Interviewer: The target is a polymerase beta nucleotidyltransferase domain-containing protein from unclassified Spirochaetota.

Its sequence is: MITKNEIKQKLREHSPLLKQYHVRRIGIFGSFVNGMQNEKSDIDLLVDFSDTITLFDYVHLADSITSFMNKNVDLIDVDGIRPVIKDHILNEVEWIEGL

The starting nanobody, numbered sequentially along its chain, is: QVQLQESGGGLVQAGGSLTLSCAVSGLTVSDYAMGWFRQAPGKEREFVAAIARILDSTYYTDSVKGRFTISRDNAKNTVFLQMNSLKPEDTAVYYCAANPRGNVALVIKGSPDNYWGQGTQVTVSS

This is the structural model for those sequences.
Amino acid sequence: MITKNEIKQKLREHSPLLKQYHVRRIGIFGSFVNGMQNEKSDIDLLVDFSDTITLFDYVHLADSITSFMNKNVDLIDVDGIRPVIKDHILNEVEWIEGL
Amino acid sequence: QVQLQESGGGLVQAGGSLTLSCAVSGLTVSDYAMGWFRQAPGKEREFVAAIARILDSTYYTDSVKGRFTISRDNAKNTVFLQMNSLKPEDTAVYYCAANPRGNVALVIKGSPDNYWGQGTQVTVSS
């Protein structure tokens, strides 16, 4: 089972791809942060973009991350989160250092 | 076994509002990424809106931002599309979609693995 640290390492290894898609920061949240993950758990990632990207590019980014993780990834745009819960979620996310 | 049933379509004047519903059976909407697509006559089906499985994060095509709102009611196992400030260009058959892997990006791109409803007609007259 992939670990939180392995997820972080794979994201760092693919920093040029993330920069190509204007990723300002990317973080892990959900089951992999609270320790409730199992073998069937998707990887939940929160992404914050420095510039506008198209939905087409968003989908390509998600597909690319899924490919190098070799596991289902649900990529969530920070700007799409409901305002009422956004601050709570941002306090829980583990942002990746060294991108 | 999975059924997505759209309703709420109809004829409306430009500037008006409609609420579409997608009643779902055979799956729990809170476990899936859900979305709406539309297809105008002679055009390909295009993405309209999606709501992620987690955090209820929402995504919209540019032409509907600020006018349309996707939401869900987990107690009713139903997804909604609130359409305000309707334009003749919004005339289309609207389809509900769900991704069985829960992945919102697969909904947005119209993956062939998505479950699809039968559609509901929305007609906006000038």
């Amino acid at each position: 089972m992939i670990t939180k640290n392995e997820i972080k390492q794979k994201l760092r290894e693919h920093s040029p791809l993330l920069k190509q898609y204007h990723v300002r920061r990317i973080g892990i949240f959900g089951s992999f942060v609270n320790g409730m993950q199992n073998e069937k758990s998707d990887i939940d990632l929160l992404v914050d973009f420095s510039d506008t990207i198209t939905l087409f590019d968003y989908v390509h980014l998600a597909d690319s991350i899924t490919s190098f993780m070799n596991k289902n990834v649900d990529l969530i745009d920070v700007d799409g989160i409901r305002p009422v819960i956004k601050d709570h979620i941002l306090n829980e996310v583990e942002w990746i250092e060294g991108l | 076994q999975v059924q997505l049933q759209e309703s709420g379509g109809g004829l409306v004047q430009a500037g008006g509002s409609l609420t579409l519903s997608c009643a779902v059976s055979g799956l729990t909407v809170s476990d899936y990424a859900m979305g709406w697509f539309r297809q105008a006559p002679g055009k390909e089906r295009e993405f309209v809106a999606a709501i992620a499985r987690i955090l209820d994060s929402t995504y919209y095509t540019d032409s509907v931002k600020g006018r349309f709102t996707i939401s869900r009611d987990n107690a009713k196992n139903t997804v909604f599309l609130q359409m305000n400030s309707l334009k003749p260009e919004d005339t289309a058959v609207y389809y509900c979609a769900a991704n069985p892997r829960g992945n919102v990006a697969l909904v947005i791109k119209g993956s062939p693995d998505n479950y699809w409803g039968q559609g509901t007609q929305v007609t906006v007259s000038s």

Designer: All structures and outcomes here come from computation, and none from experiment.

Interviewer: The first trial makes the replacements L55E and D56Y in the binder's CDR2. Leu55 rests against target Phe29, Ile81, Ile85 and Ile89, while Asp56 forms a salt bridge with target Arg82. What happens?

Designer: Predicted binding is weaker, so the starting design remains the baseline. Glu55 only grazes target Arg82 and Ile85, and Tyr56 lies against both without the salt bridge. Putting a charge into a hydrophobic patch is a likely cost, though either replacement could contribute.

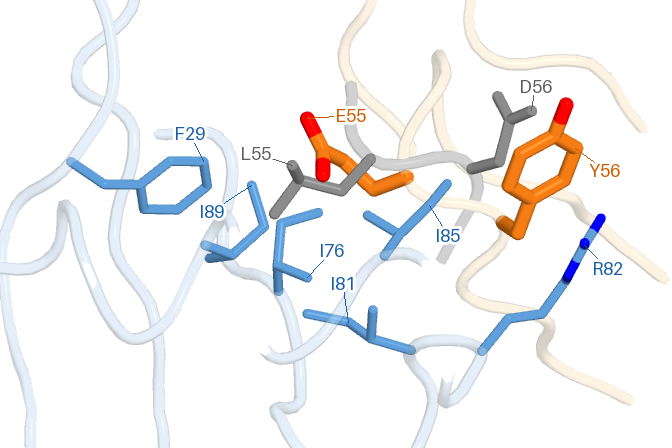
L55E and D56Y near target Phe29, Ile81 and Arg82, with old side chains gray, new ones orange and target residues blue. In every panel, a dashed line is a polar contact in that particular model; a bond that most other predictions lack is treated as absent in the text.

Interviewer: What about I54W with T58S? Binder Ile54 touches target Phe29, Asp44 and Ile76, and Thr58 shares a backbone hydrogen bond with target Gly80.

Designer: This pair ranks lower and is dropped. The variant has no reliable placement on the target, so contacts cannot explain the result. Tryptophan may simply be too bulky here.

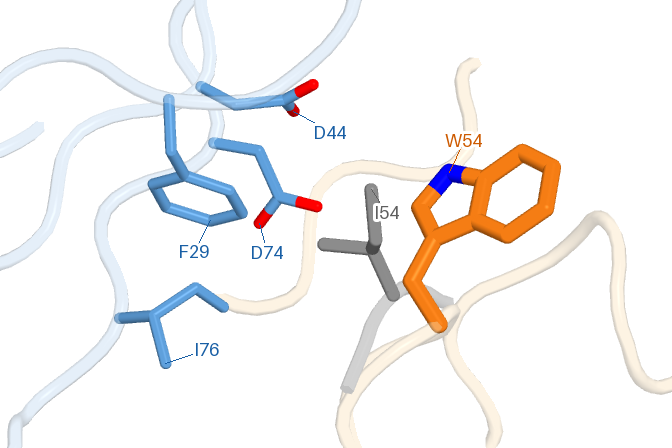
I54W beside target Phe29, Asp44 and Ile76.

Interviewer: Next come S57A and, in CDR3, V104I. Binder Ser57 sits against target Gly80 and hydrogen-bonds to the backbone there and at Asp77. Val104 only brushes target Asp74 and Leu75.

Designer: The modelled interface improves, and both replacements enter the baseline. Ala57 still touches Gly80 without serine's hydrogen bonds, and the backbone of Ile104 bonds to Asp74, although binder Asp56 no longer packs against target Arg82. Serine's bonds may not repay the cost of shedding water, or Ile104 may seat CDR3 better.

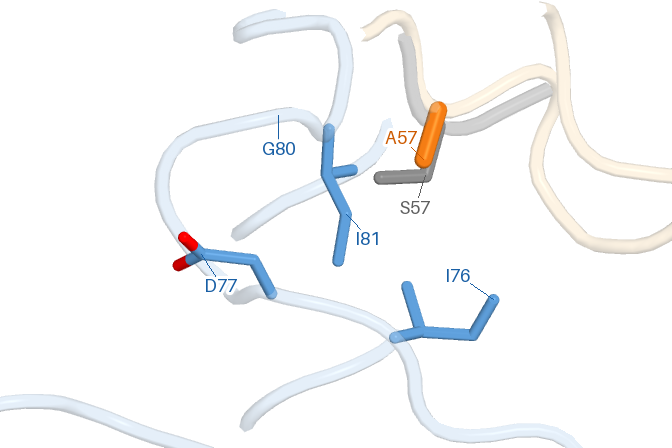
S57A beside target Asp77 and Gly80.

Interviewer: How do R53G and A57S fare? Binder Arg53 forms salt bridges with target Asp42, Asp44 and Asp74, and Ala57 meets target Gly80.

Designer: Predicted binding is much weaker, and neither is kept. No dependable bound structure emerges. Glycine removes the positive charge facing an acidic cluster and may loosen the loop, though the return to serine could add to the loss.

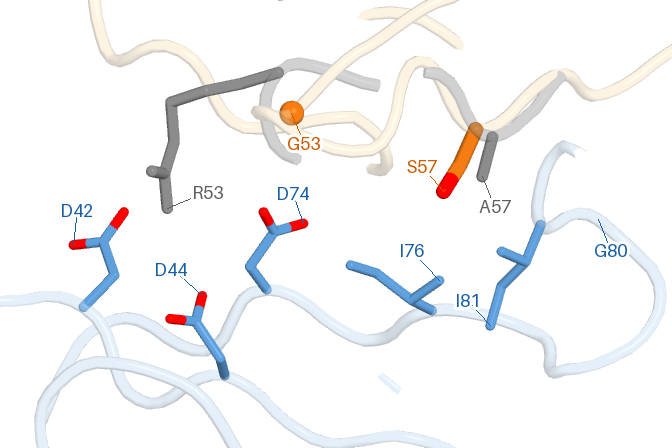
R53G and A57S with target Asp42, Asp44, Asp74 and Gly80.

Interviewer: Now take L55W with N103W. Binder Leu55 occupies the hydrophobic patch around target Phe29, while Asn103 hydrogen-bonds to target Asn72 and the backbone of Val73.

Designer: Together they are predicted to impair binding severely, so the baseline stands. The binding geometry is uncertain. Either tryptophan could crowd its site, and Trp103 is unlikely to reproduce the bonds of asparagine's small amide.

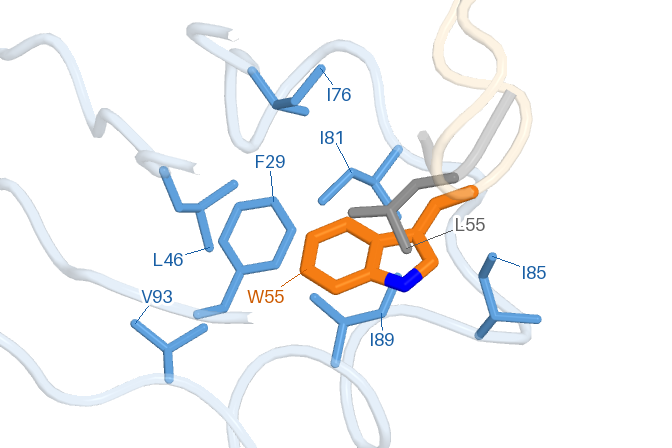
L55W among target Phe29, Leu46, Ile81 and Ile89.

Interviewer: And I54L with S111D? Binder Ile54 contacts target Phe29, Asp44 and Ile76, whereas Ser111 in CDR3 has no lasting contact.

Designer: That design ranks higher and becomes the baseline. Leu54 touches the same residues and Asp111 finds no steady partner, so the contacts do not explain the gain. Leucine's different branching might fit more comfortably, but the added charge could also matter.

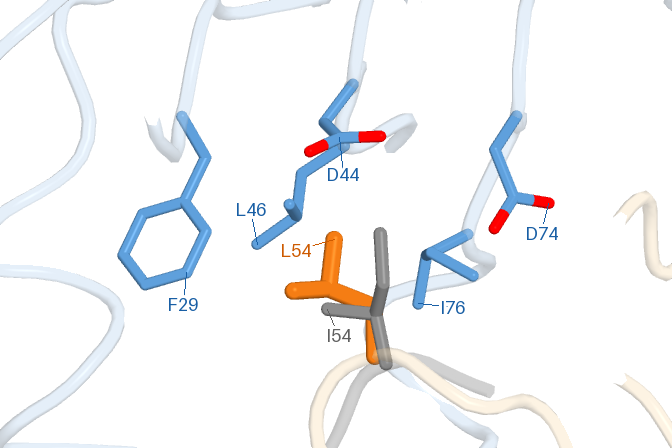
I54L beside target Phe29, Asp44 and Ile76.

Interviewer: L55F comes alone. In this baseline, binder Leu55 lies against target Phe29, Ile81 and Ile89.

Designer: Predicted binding is stronger, and Phe55 is carried forward. It retains those neighbours and also reaches target Leu46. With nothing else changed, the credit belongs to this replacement. The flat, nonpolar ring probably fills the hydrophobic pocket more completely than leucine does.

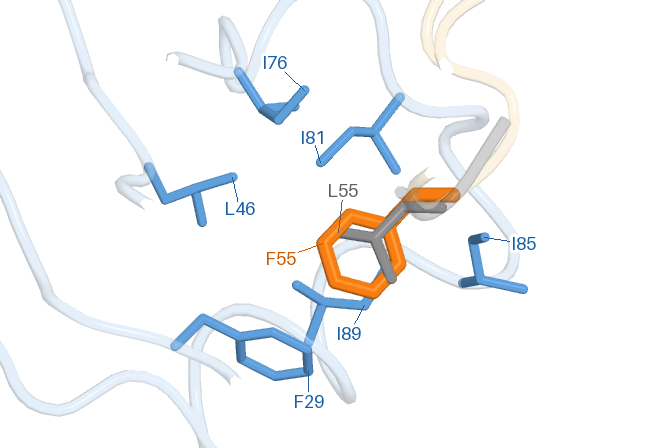
L55F among target Phe29, Leu46, Ile81 and Ile89.

Interviewer: What does A57M do, given that binder Ala57 rests on target Gly80?

Designer: The modelled interface deteriorates sharply, so alanine stays. Met57 adds contact with target Ile76 and Asp77, but binder Thr58 loses its backbone bond to Gly80, and binder Tyr59 loses its packing and hydrogen bond at Asp77. The longer side chain seems to wedge the neighbouring segment away, gaining contacts at its neighbours' expense.

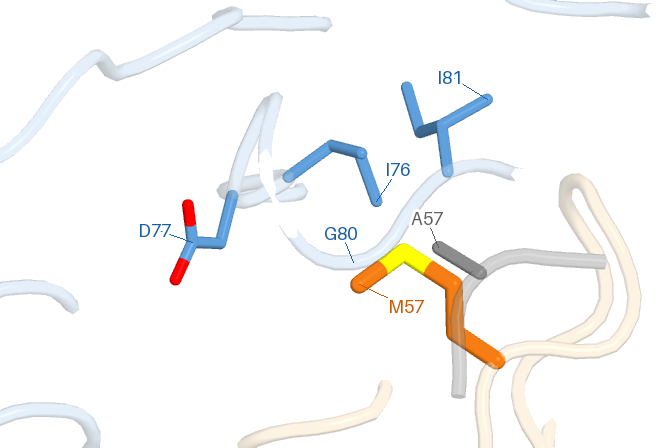
A57M beside target Ile76, Asp77 and Gly80.

Interviewer: Suppose adjacent residues swap, with L54F and F55L. Binder Leu54 now touches target Asp44 and Ile76, and Phe55 sits among target Phe29, Leu46, Ile81 and Ile89.

Designer: The swap ranks far lower and is discarded. Phe54 keeps only Asp44, Leu55 falls short of Leu46, and binder Asn103 loses its bond to target Asn72. The composition is unchanged, which suggests that the ring's value depends on its place in the pocket.

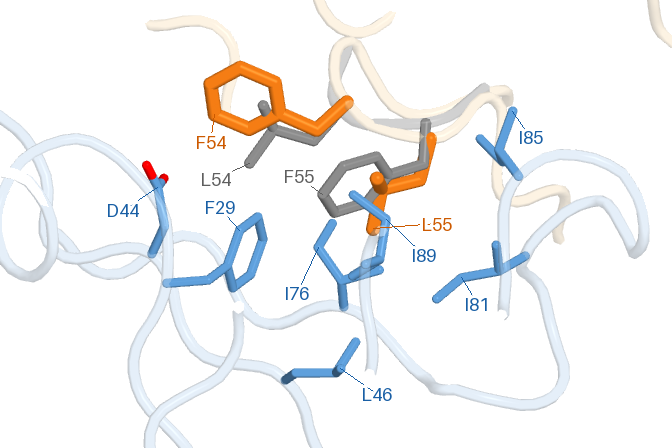
L54F and F55L with target Phe29, Asp44, Leu46 and Ile76.

Interviewer: What if F55L is paired with D31T? Binder Asp31, in CDR1, has no consistent partner, while Phe55 reaches into the pocket as far as target Leu46.

Designer: This is expected to hurt, and the baseline holds. Thr31 makes no steady contact either, and Leu55 again misses Leu46, which probably accounts for the decline. The milder loss here suggests that Phe54 carries a cost of its own in the swap.

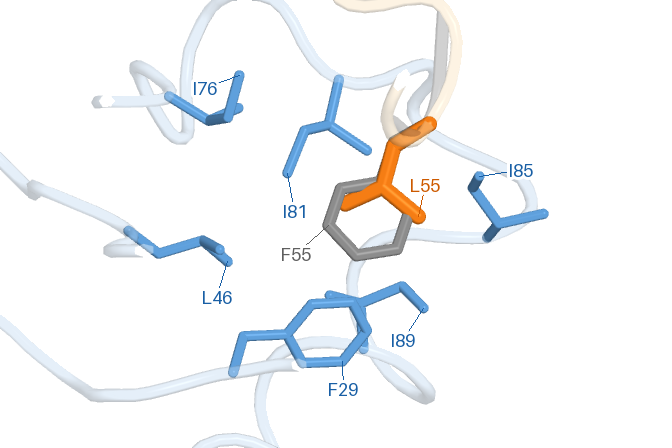
F55L among target Phe29, Leu46, Ile81 and Ile89.

Interviewer: Consider F55A with Y59F. Binder Phe55 fills that pocket, while Tyr59 packs against target Tyr58 and Asp77, hydrogen-bonding to the former and to the latter's backbone.

Designer: Predicted binding is far weaker, and both are rejected. Ala55 touches only target Ile81 and Ile85. Phe59 lies against target Leu55 and Tyr58 but lacks the hydroxyl for those bonds. Binder Asp56 regains its salt bridge to target Arg82, while CDR3 loses contacts. An underfilled pocket and the missing hydroxyl probably both matter.

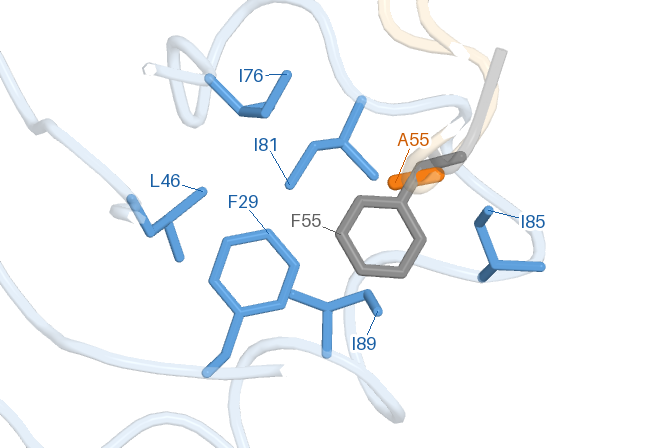
F55A among target Phe29, Leu46, Ile81 and Ile85.

Interviewer: How about A52L and K109P? Binder Ala52 just skims target Ile76. Lys109 lies along target Val59 and forms a salt bridge with Asp63.

Designer: They are expected to hurt considerably and are not adopted. The variant cannot be placed with confidence. Proline removes the charge and restricts the CDR3 backbone, while leucine may crowd CDR2, but these remain inferences.

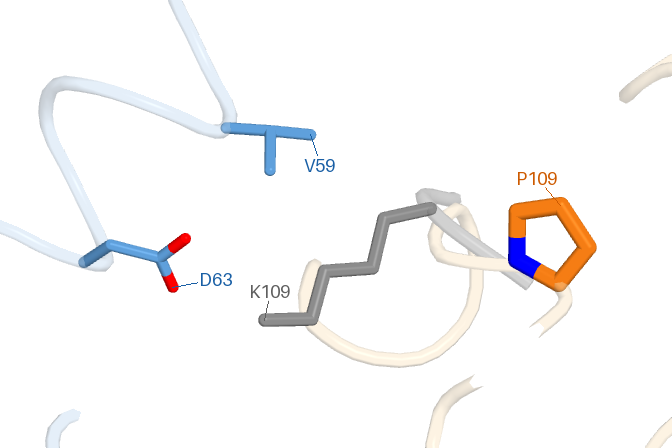
K109P near target Val59 and Asp63, with the variant laid onto the baseline's pose.

Interviewer: Then there is F55H alone, where the binder's phenylalanine meets target Phe29, Leu46, Ile81 and Ile89.

Designer: Histidine ranks much lower, so Phe55 remains. There is no trustworthy arrangement to inspect. Histidine is aromatic but smaller and more polar, and this pocket probably offers its nitrogens little in exchange for the water they give up.

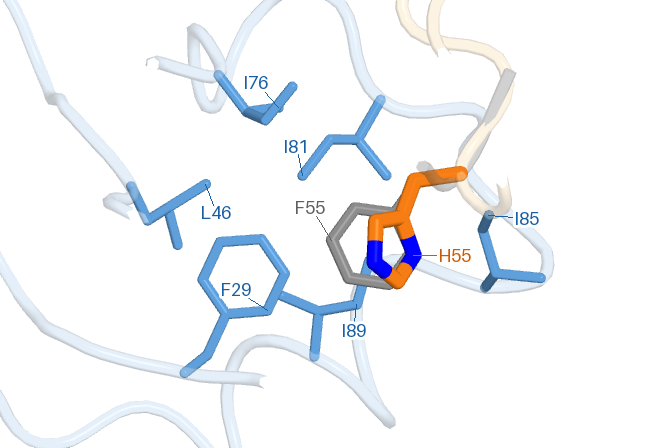
F55H among target Phe29, Leu46, Ile81 and Ile89.

Interviewer: What follows from T58N? Binder Thr58 bonds to target Gly80, backbone to backbone.

Designer: It is predicted to impair binding greatly, and threonine is retained. Asn58 makes the same bond, so the contacts leave this unexplained. Threonine's branched side chain might favor the extended backbone shape needed here.

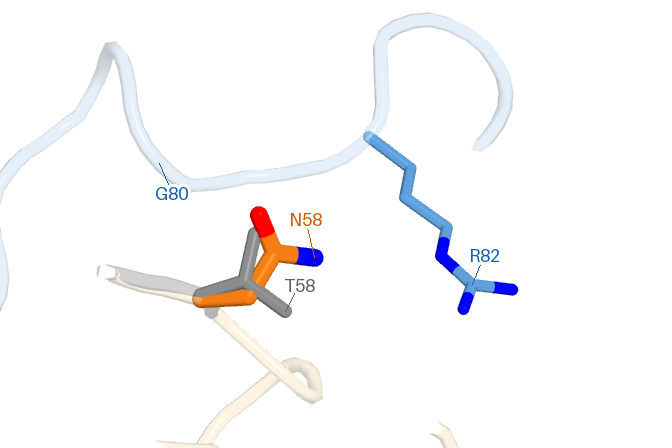
T58N near target Gly80 and Arg82.

Interviewer: Now L54F comes with F55I. Binder Leu54 contacts target Asp44 and Ile76, and Phe55 has target Phe29 and Leu46 among its neighbours.

Designer: The modelled interface deteriorates markedly, leaving the baseline unchanged. Phe54 has no stable contact. Ile55 touches target Ile76, Ile81, Ile85 and Ile89 but misses Phe29 and Leu46. Both replacements are hydrophobic, so shape and reach are the likely problem.

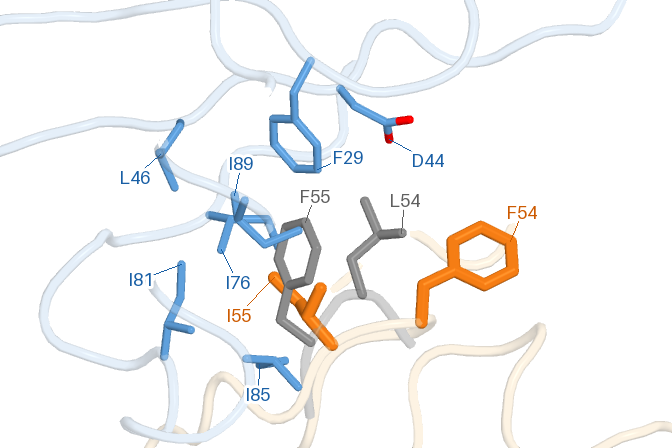
L54F and F55I with target Phe29, Asp44, Leu46 and Ile76.

Interviewer: What about R53K and K109F? Binder Arg53 currently pairs with target Asp44 and Asp74, and Lys109 pairs with target Asp63 while touching Val59.

Designer: Predicted binding is weaker, so neither goes forward. Lys53 bridges to target Asp42 instead, and Phe109 keeps Val59 but forfeits the salt bridge. Arginine's broad charged group may span the aspartates better than lysine can, although the charge lost at 109 could equally be responsible.

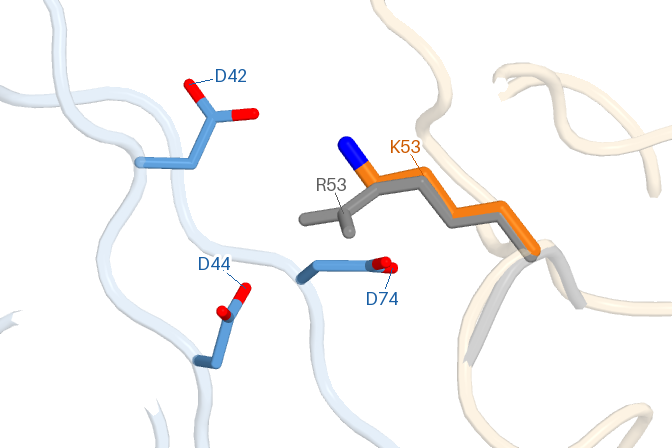
R53K near target Asp42, Asp44 and Asp74.

Interviewer: Another trial combines A57G and K109A. Binder Ala57 touches target Gly80, and Lys109 engages target Val59 and Asp63.

Designer: The combination ranks far below the baseline and is set aside. Gly57 makes only glancing contact with target Gly80 and Ile81, while Ala109 touches Val59 without pairing with Asp63. Lost packing, a more flexible loop and the missing charge may all contribute.

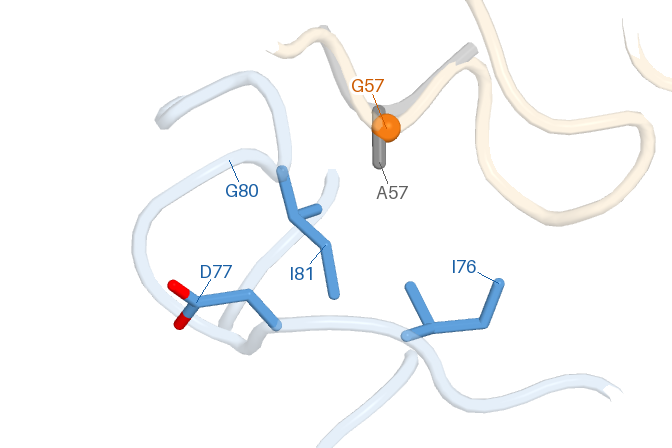
A57G beside target Gly80 and Ile81.

Interviewer: How do F55I and A57S do together? Binder Phe55 contacts target Phe29, Leu46, Ile81 and Ile89, with Ala57 nearby on target Gly80.

Designer: They are expected to hurt substantially, and the baseline is kept. Ile55 meets target Ile76, Ile81 and Ile85, and Ser57 hardly reaches Asp77 and Gly80 on the target. Binder Leu54 loses its packing and Asn103 its bond to target Asn72, suggesting that the disturbance spreads beyond the replaced residues.

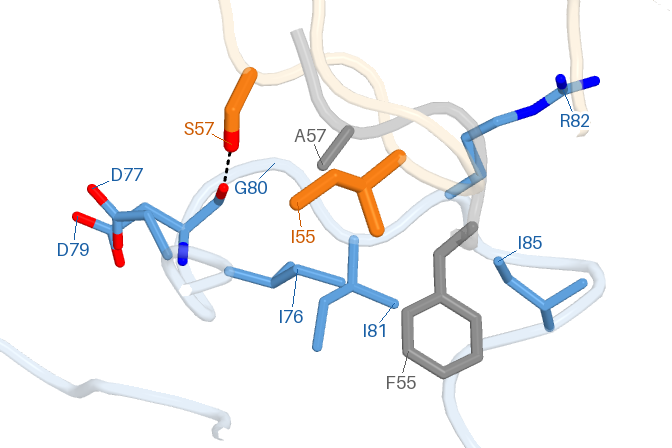
F55I and A57S with target Ile76, Asp77, Gly80, Ile81 and Ile85.

Interviewer: And L54I with I104L? Binder Leu54 rests on target Asp44 and Ile76, and the backbone of Ile104 bonds to target Asp74.

Designer: That pair ranks lower and is not kept. Ile54 adds contact with target Phe29 and Asp74. Leu104 retains the backbone bond and touches target Tyr58, which loses its hydrogen bond to binder Tyr59. Leu104 may disturb that pairing, or isoleucine may fit position 54 less well.

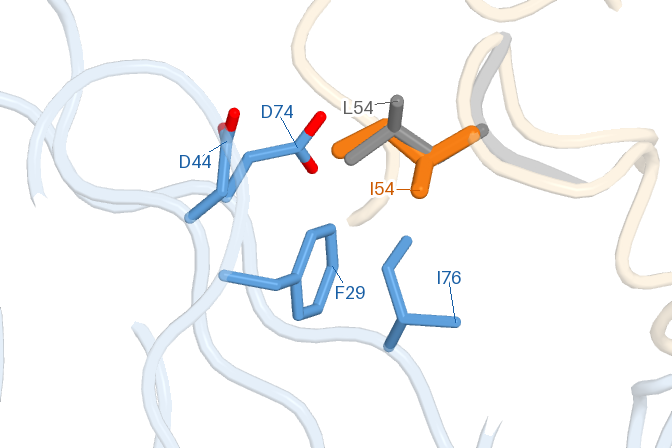
L54I beside target Phe29, Asp44, Asp74 and Ile76.

Interviewer: Which design comes out best overall?

Designer: The one carrying I54L, L55F, S57A, V104I and S111D. It ranks far higher than the start, and its interface is predicted with confidence.

Its sequence is: QVQLQESGGGLVQAGGSLTLSCAVSGLTVSDYAMGWFRQAPGKEREFVAAIARLFDATYYTDSVKGRFTISRDNAKNTVFLQMNSLKPEDTAVYYCAANPRGNIALVIKGDPDNYWGQGTQVTVSS

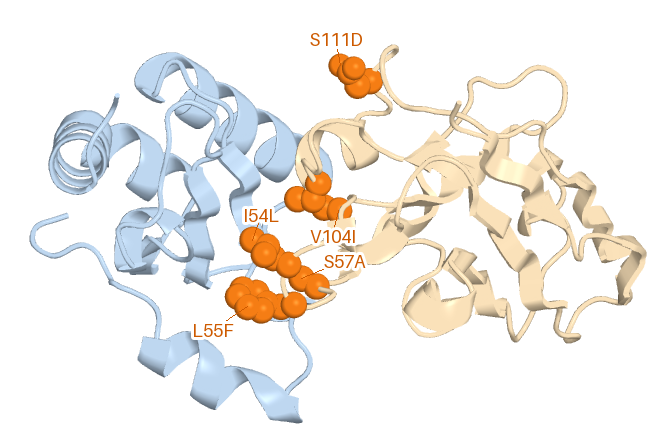
The whole final complex, with the target pale blue, the binder pale orange and side chains that differ from the start as orange spheres.

Interviewer: So what does this target want from a binder?

Designer: The predictions favor a closely fitted hydrophobic centre in CDR2. The clearest preference is phenylalanine at binder position 55, facing target Phe29, Leu46, Ile81 and Ile89. Beside it they favor leucine at 54 and a small alanine at 57, although each enters alongside another replacement.

Around that centre, they favor positive charges opposite the target's aspartates: binder Arg53 with Asp44 and Asp74, Lys109 with Asp63, and Arg101, which is never varied, with Asp42. Hydrogen bonds link binder Thr58 to target Gly80, Tyr59 to target Tyr58 and Asp77, Asn103 to target Asn72 and Val73, and Ile104 to target Asp74. Binder Phe47 and Ile108, also unvaried, cover the target helix bearing Leu55, Tyr58 and Val59.

Single replacements argue against histidine at binder position 55, methionine at 57 and asparagine at 58. Paired ones argue, less directly, against aromatic rings at 54, against charged, small or oversized side chains at 55, and against giving up the surrounding salt bridges and hydrogen bonds at 53, 59, 103 and 109. The predictions favor filling the pocket while leaving those polar contacts in place.